User: Which surface of the target does this minibinder cover? The target is an acylphosphatase from the Parcubacteria group.

Target sequence: MKKEFRATVRGRVQLVMYRDFAARTARRLGVSGTVRNLPDGSVEIVAQGAPSALAAYLERLRRGPLLSKVEHVDAQWQEPTEALRDFEIVYA

Starting binder: MSKEEKAIELIRIQGESFILTFLNEYMEEAEENGSGKVSEKELAEFQKTFKSDLKEVVEEVLKELEQ

Advisor: The binder's two helices cover the target loop carrying Leu15, Val16 and Met17, and the charged helix beside it, with Arg19, Asp20, Arg24, Arg27 and Arg28. They also reach target Leu66, Leu67, Ile89 and Tyr91. All structures and binding outcomes here are computed, and none is measured.

User: What happens on changing binder phenylalanine 50 to alanine?

Advisor: Phe50, in the second helix, rests against target Met17. The prediction is essentially unchanged, so the start remains the running best. Alanine still touches Met17, suggesting that the ring is dispensable in this setting.

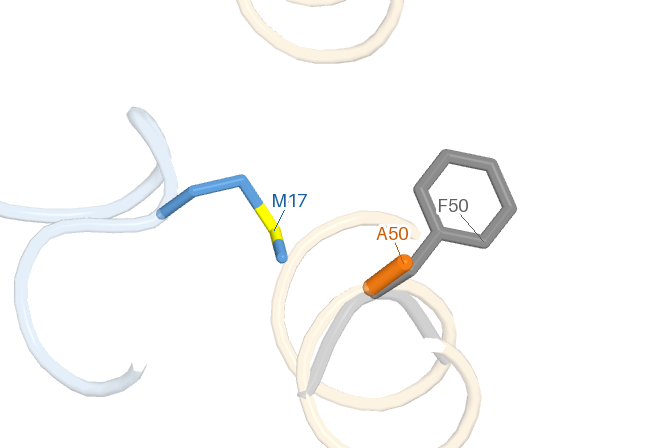
Phenylalanine 50 to alanine beside target Met17, with the old side chain gray, the new one orange and target residues blue. Dashes in these pictures mark polar contacts in a single prediction; only those that persist from model to model count as bonds in the text.

User: And serine 17 to leucine, in the first helix?

Advisor: Binder Ser17 touches target Val16 and hydrogen-bonds to its backbone. The substitution is a predicted gain and becomes the running best. Leucine meets target Leu67, the binder shifts, and its Phe18 settles against target Leu15, Val16 and Met17. The added nonpolar contact probably outweighs the polar interactions lost.

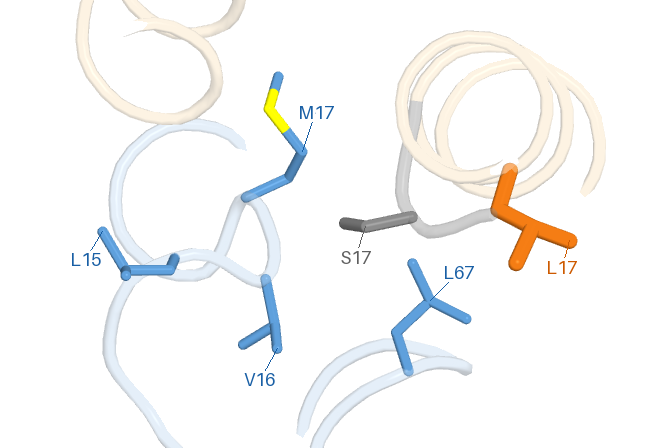
Serine 17 to leucine, with target Leu15, Val16, Met17 and Leu67.

User: What about phenylalanine 18 to leucine with threonine 21 to alanine?

Advisor: Binder Phe18 contacts target Leu15, Val16, Met17 and Leu67, while Thr21 grazes the target's Pro65 to Leu67 loop. The calculation favors the pair, and both carry forward. Leu18 keeps the Met17 contact, and Ala21 nestles against target Val16, Met17 and Leu67. Smaller side chains may let the first helix sit closer.

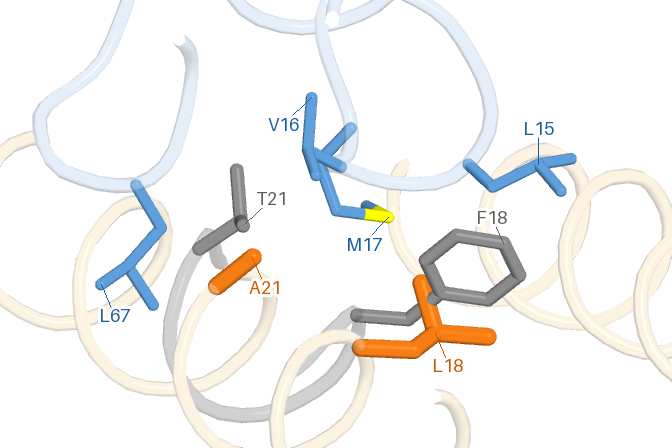
Phenylalanine 18 to leucine and threonine 21 to alanine near target Val16, Met17 and Leu67, with the old binder overlaid on the new pose.

User: Suppose a variant combines glutamate 25 to asparagine, alanine 44 to lysine, phenylalanine 50 to alanine and valine 57 to tyrosine.

Advisor: Binder Glu25 forms a salt bridge with target Arg24 but lies near the like-charged Asp20. Ala44 has no lasting contact, Phe50 touches target Met17, and Val57 touches target Leu15. This is a large predicted loss, and the running best stands. Asn25 hydrogen-bonds to target Asp20 and the Met17 backbone, Lys44 stays clear, and Ala50 and Tyr57 keep their predecessors' partners. These contacts do not explain the loss.

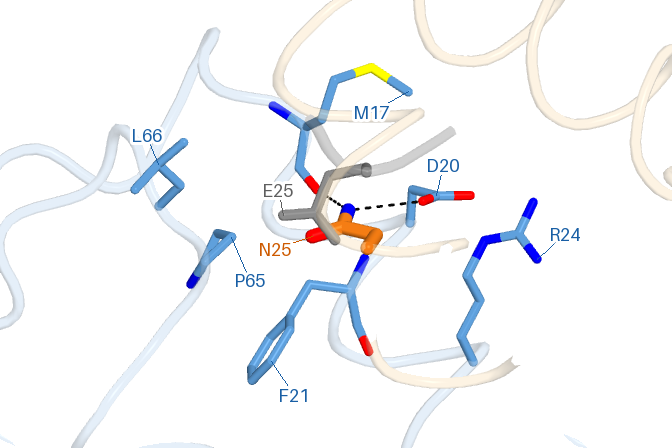
Glutamate 25 to asparagine, with target Met17, Asp20, Phe21 and Arg24.

User: How about glutamate 25 to tryptophan, glutamate 45 to tyrosine, phenylalanine 46 to alanine and threonine 49 to lysine?

Advisor: The glutamates pair with target Arg24 and Arg27, respectively. Binder Phe46 lies on target Asp20 and Arg24, and Thr49 on target Met17, Asp20 and Tyr91. The calculation strongly disfavors this variant, which is dropped. It yields no reliable bound arrangement, so new contacts cannot be read or blame assigned.

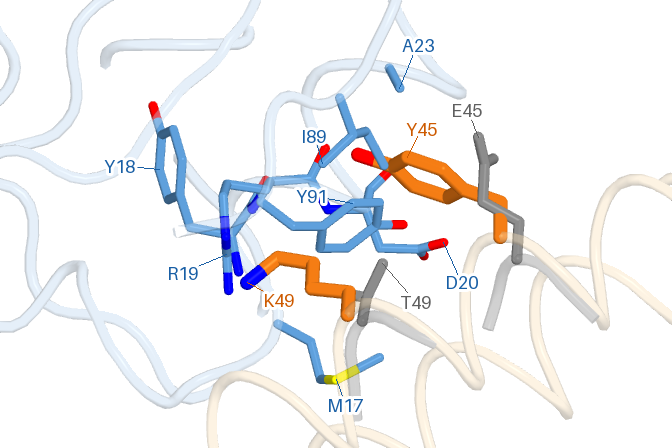
Threonine 49 to lysine and glutamate 45 to tyrosine, overlaid on the earlier pose near target Asp20, Ile89 and Tyr91.

User: What does alanine 21 to phenylalanine do?

Advisor: Binder Ala21 sits against target Val16, Met17 and Leu67. Replacing it brings a large predicted loss, so alanine stays. The ring lies instead on target Pro65, Leu66 and Leu67, and binder Phe22 loses target Met17. The original niche seems too tight for a ring.

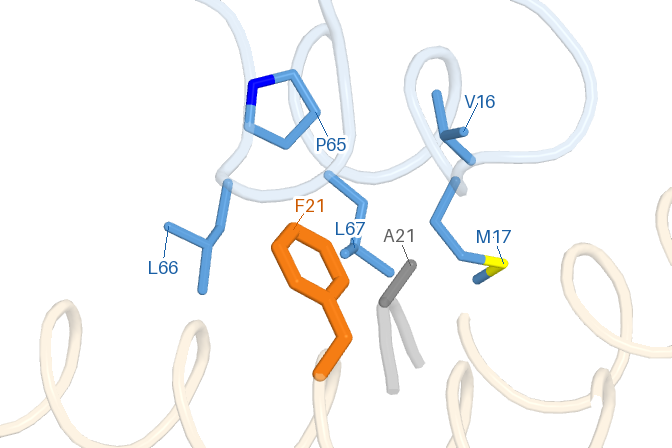
Alanine 21 to phenylalanine, with target Val16, Met17, Pro65, Leu66 and Leu67.

User: And threonine 49 to glutamine?

Advisor: Binder Thr49 touches target Met17 and Asp20 and hydrogen-bonds to Tyr91. Glutamine is strongly disfavored by the calculation and is not kept. It trades Tyr91 for a hydrogen bond to target Arg19, while binder Glu45 leaves target Ile89. The shorter threonine probably holds this edge of the interface better.

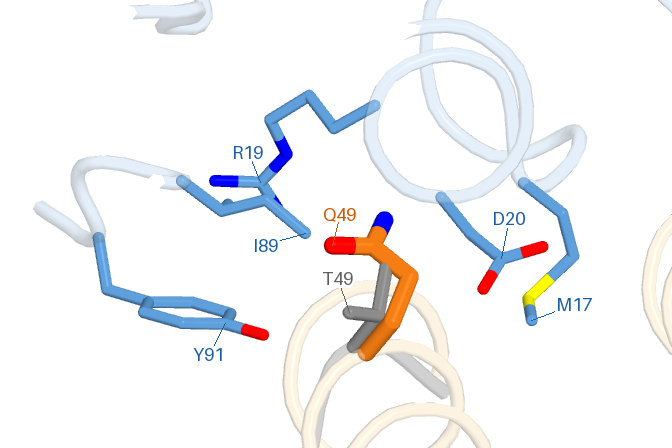
Threonine 49 to glutamine, with target Met17, Arg19, Asp20 and Tyr91.

User: How does phenylalanine 46 to methionine fare?

Advisor: Binder Phe46 leans on target Asp20 and Arg24. Methionine gives a predicted gain and joins the running best. It only brushes target Met17 and Asp20, so added contact is no explanation. A flexible chain may be easier to accommodate here than a rigid ring.

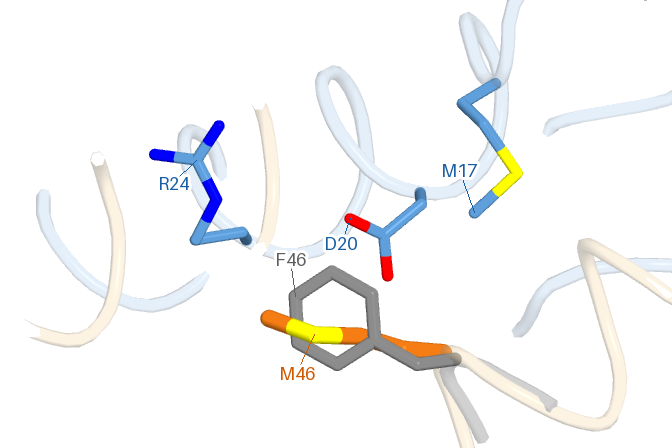
Phenylalanine 46 to methionine, with target Met17, Asp20 and Arg24.

User: What of leucine 17 to tryptophan, alanine 21 to phenylalanine, glutamate 25 to arginine and aspartate 53 to valine?

Advisor: Binder Leu17 now touches target Arg12, Val16 and Leu67, Ala21 fills its niche, and Glu25 pairs with target Arg24. Asp53 bonds to target Arg19 and the Met17 backbone. The predicted loss is large, and nothing carries forward. The binder cannot be placed with confidence. Phenylalanine at 21 is already costly alone, and valine cannot make aspartate's polar bonds, so both may contribute.

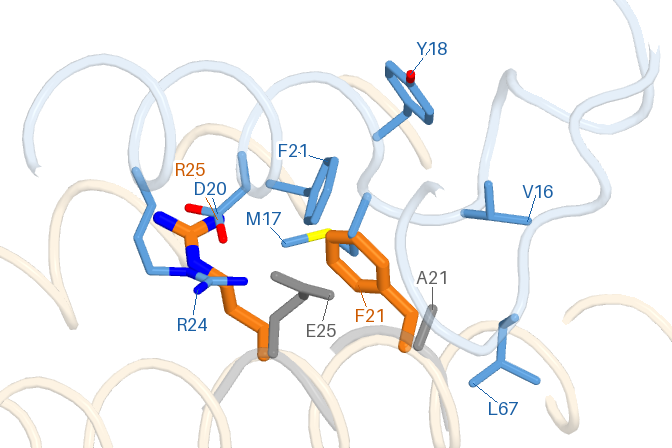
Alanine 21 to phenylalanine and glutamate 25 to arginine, overlaid on the earlier pose near target Met17, Asp20 and Arg24.

User: And glutamate 25 to asparagine with glutamate 64 to isoleucine?

Advisor: Binder Glu25 lies by target Arg24 and Asp20, while Glu64 has no stable partner. The calculation favors this variant, making it the running best. Asn25 hydrogen-bonds to target Asp20 and the Met17 backbone, and Ile64 remains off the interface. Replacing charge repulsion with hydrogen bonds is a plausible reason, though neither substitution is tested alone.

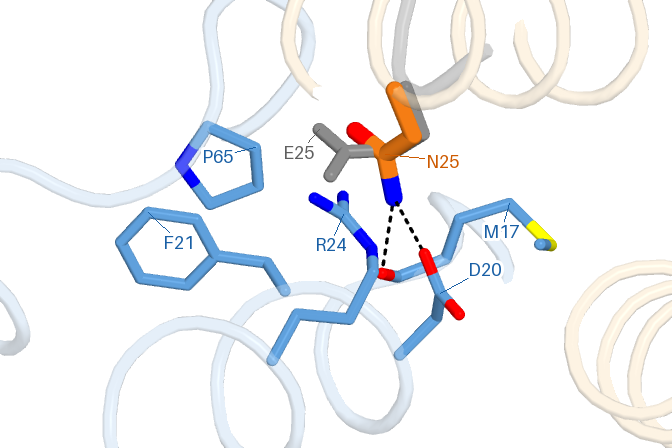
Glutamate 25 to asparagine, with target Met17, Asp20 and Arg24.

User: What about lysine 6 to glutamate with glutamate 56 to glutamine?

Advisor: Binder Lys6 makes no persistent contact, and Glu56 touches target Leu15. The prediction stays about level, so neither is adopted. Glu6 remains unengaged, while Gln56 adds a hydrogen bond to target Gln14. Binder Glu32 loses its salt bridge to target Arg28, perhaps offsetting that bond.

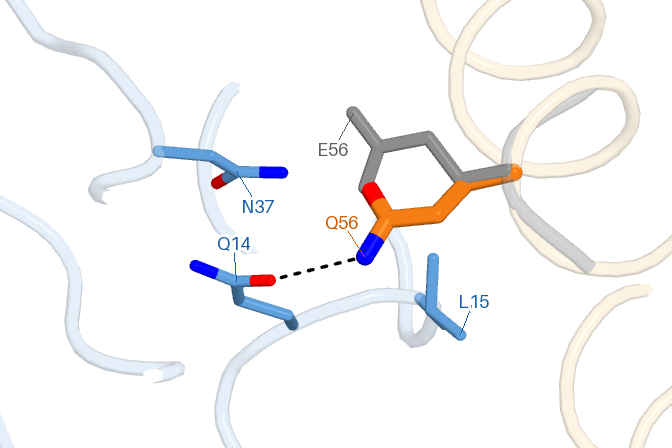
Glutamate 56 to glutamine, with target Gln14, Leu15 and Asn37.

User: Consider alanine 21 to isoleucine, methionine 46 to phenylalanine, lysine 48 to valine and valine 57 to leucine.

Advisor: Binder Ala21 occupies its niche, while Met46, Lys48 and Val57 touch target Arg24, Tyr91 and Leu15, respectively. The set is a large predicted loss and is discarded. The binder shifts, leaving Ile21 without a stable contact and Phe46 on target Met17. Val48 and Leu57 retain the old partners. Crowding at 21 is a reasonable but unisolated suspect.

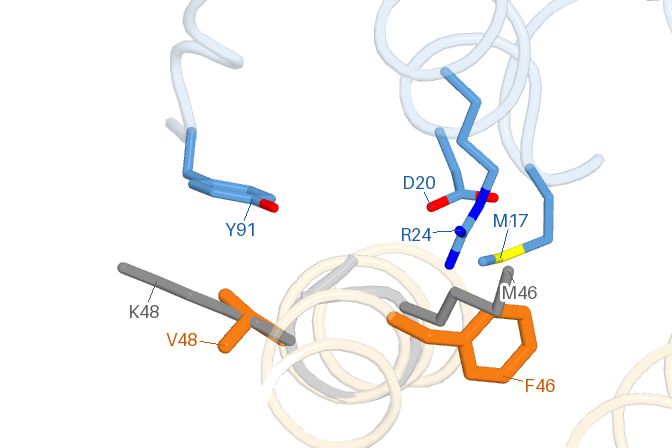
Methionine 46 to phenylalanine and lysine 48 to valine, with target Met17, Arg24 and Tyr91.

User: How do phenylalanine 22 to tryptophan and asparagine 25 to arginine fare?

Advisor: Binder Phe22 rests on target Met17, and Asn25 bonds to that residue's backbone and to target Asp20. The calculation strongly disfavors the pair, leaving the running best unchanged. Trp22 still touches Met17. Arg25 forms a salt bridge with Asp20 but approaches the target's positive Arg24, against which binder Glu29 and Met46 no longer pack. The combined bulk may disturb the fit.

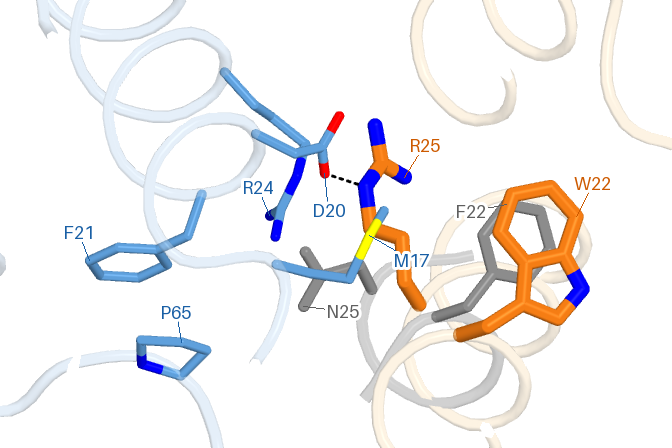
Asparagine 25 to arginine and phenylalanine 22 to tryptophan, with target Met17, Asp20 and Arg24.

User: And leucine 18 to isoleucine with phenylalanine 22 to valine?

Advisor: Both existing side chains press on target Met17. The result is a predicted loss, so both stay. Val22 still reaches Met17, but Ile18 only skims it and target Leu15. Side chains that branch near the backbone may cover the methionine less well.

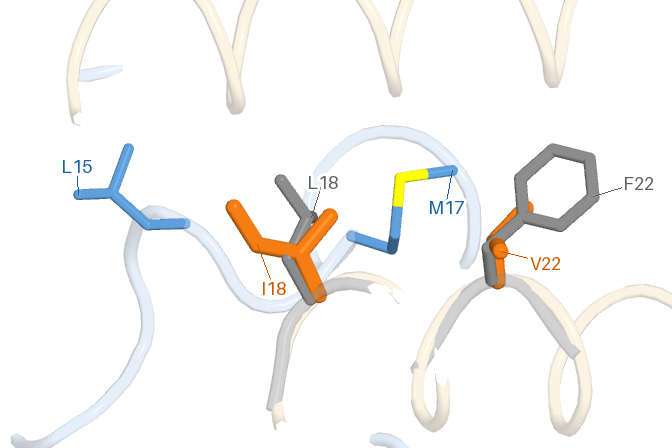
Leucine 18 to isoleucine and phenylalanine 22 to valine, with target Leu15 and Met17.

User: What about phenylalanine 22 to serine with serine 52 to aspartate?

Advisor: Binder Phe22 covers target Met17, while Ser52 hydrogen-bonds to target Arg19 and touches Tyr91. This variant is set aside with a large predicted loss. No dependable pose emerges. Lost nonpolar cover on Met17 could matter, but so could the new charge.

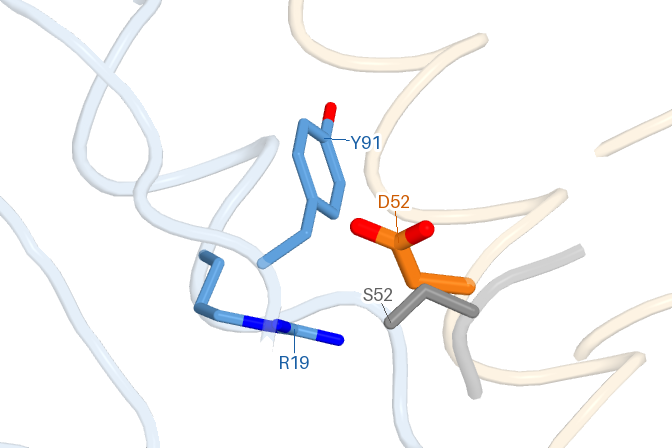
Serine 52 to aspartate, overlaid on the earlier pose near target Arg19 and Tyr91.

User: And asparagine 25 to tryptophan with glutamate 29 to aspartate?

Advisor: Binder Asn25 bonds to target Met17 and Asp20, and Glu29 pairs with target Arg24 and Arg28. The pair is strongly disfavored by the calculation and dropped. Asp29 preserves both salt bridges, whereas Trp25 lies on target Phe21 without either hydrogen bond, making it the likelier cause.

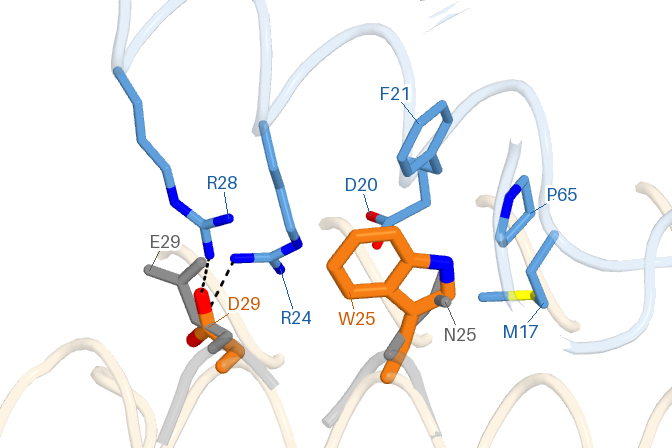
Asparagine 25 to tryptophan and glutamate 29 to aspartate, with target Asp20, Phe21, Arg24 and Arg28.

User: What follows from asparagine 25 to arginine with lysine 48 to arginine?

Advisor: Binder Asn25 has those same hydrogen bonds, and Lys48 lies along target Tyr91. There is no appreciable predicted change, and the running best holds. Arg48 keeps Tyr91, while Arg25 touches target Met17 and Phe21 and pairs with Asp20, possibly compensating for the lost bonds despite nearby Arg24. Arginine can thus be tolerated, which suggests that its earlier loss alongside Trp22 involves the tryptophan.

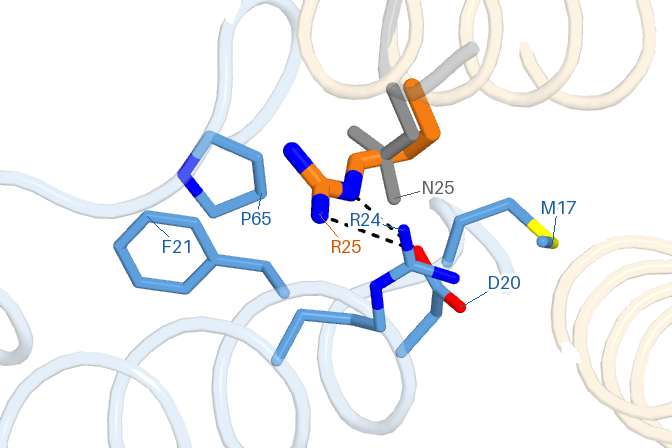
Asparagine 25 to arginine, with target Met17, Asp20, Phe21 and Arg24.

User: How about leucine 18 to phenylalanine?

Advisor: Binder Leu18 sits against target Met17. Restoring the starting residue causes a large predicted loss, so leucine remains. The ring loses Met17 and only grazes target Leu15. Shape appears to matter here beyond simply being nonpolar.

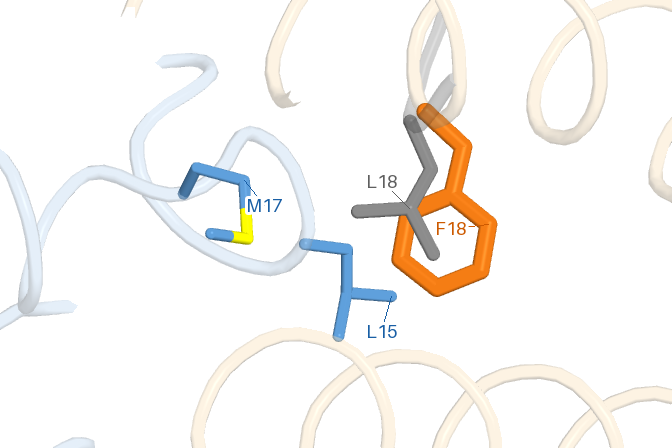
Leucine 18 to phenylalanine, with target Leu15 and Met17.

User: And leucine 17 to isoleucine, glutamate 56 to glutamine, valine 57 to leucine and glutamate 66 to serine?

Advisor: Binder Leu17 touches target Arg12, Glu56 and Val57 touch target Leu15, and Glu66 has no regular partner. The combination is a predicted gain and becomes the running best. Gln56 hydrogen-bonds to target Gln14 and Asn37, Leu57 stays on Leu15, Ile17 makes only glancing contacts, and Ser66 remains unengaged. The new bonds may help, but Gln56 also appears in a neutral variant, so the credit belongs to the set.

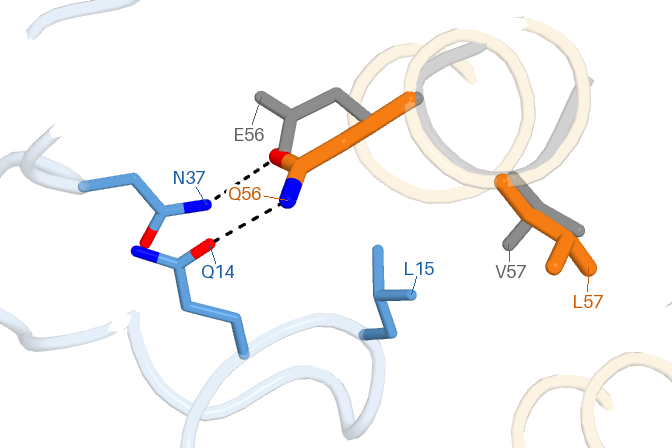
Glutamate 56 to glutamine and valine 57 to leucine, with target Gln14, Leu15 and Asn37.

User: Which design is best overall?

Advisor: That variant, which represents a large predicted gain over the start: MSKEEKAIELIRIQGEILILAFLNNYMEEAEENGSGKVSEKELAEMQKTFKSDLKQLVEEVLKILSQ

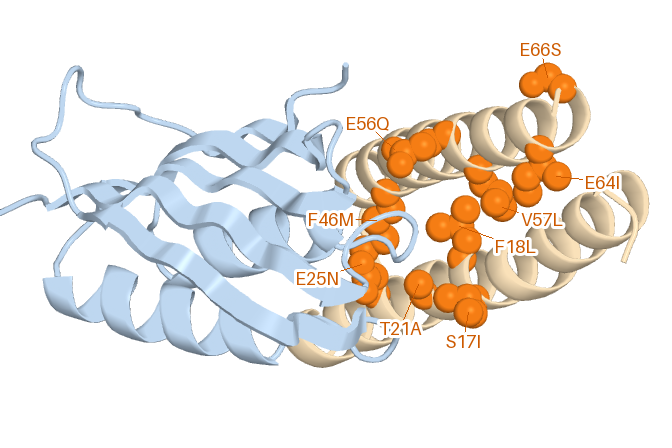
The final complex, with the target pale blue, the binder pale orange and side chains that differ from the start as orange spheres.

User: What does this target want from a binder?

Advisor: The predictions favor close nonpolar cover around target Met17, from leucine at binder position 18, a small alanine at 21 and phenylalanine at 22. Binder Phe50 also touches it, though alanine does about as well there in the starting design. Methionine is preferred to phenylalanine at 46, and binder Leu57 covers target Leu15.

Around that center, they favor matched polar groups: binder Asn25 for target Asp20 and the Met17 backbone, and Thr49 for target Tyr91. The best design also places Ser52 and Asp53 at target Arg19, Gln56 at target Gln14 and Asn37, and Glu29 and Glu45 at target Arg28 and Arg27, though their individual contributions are not isolated.

The clearest things to avoid, by these predictions, are phenylalanine at binder position 18 or 21 and glutamine at 49. Tryptophan at 22 or 25 and small residues at 22 are also suspect, but only on the evidence of combined substitutions.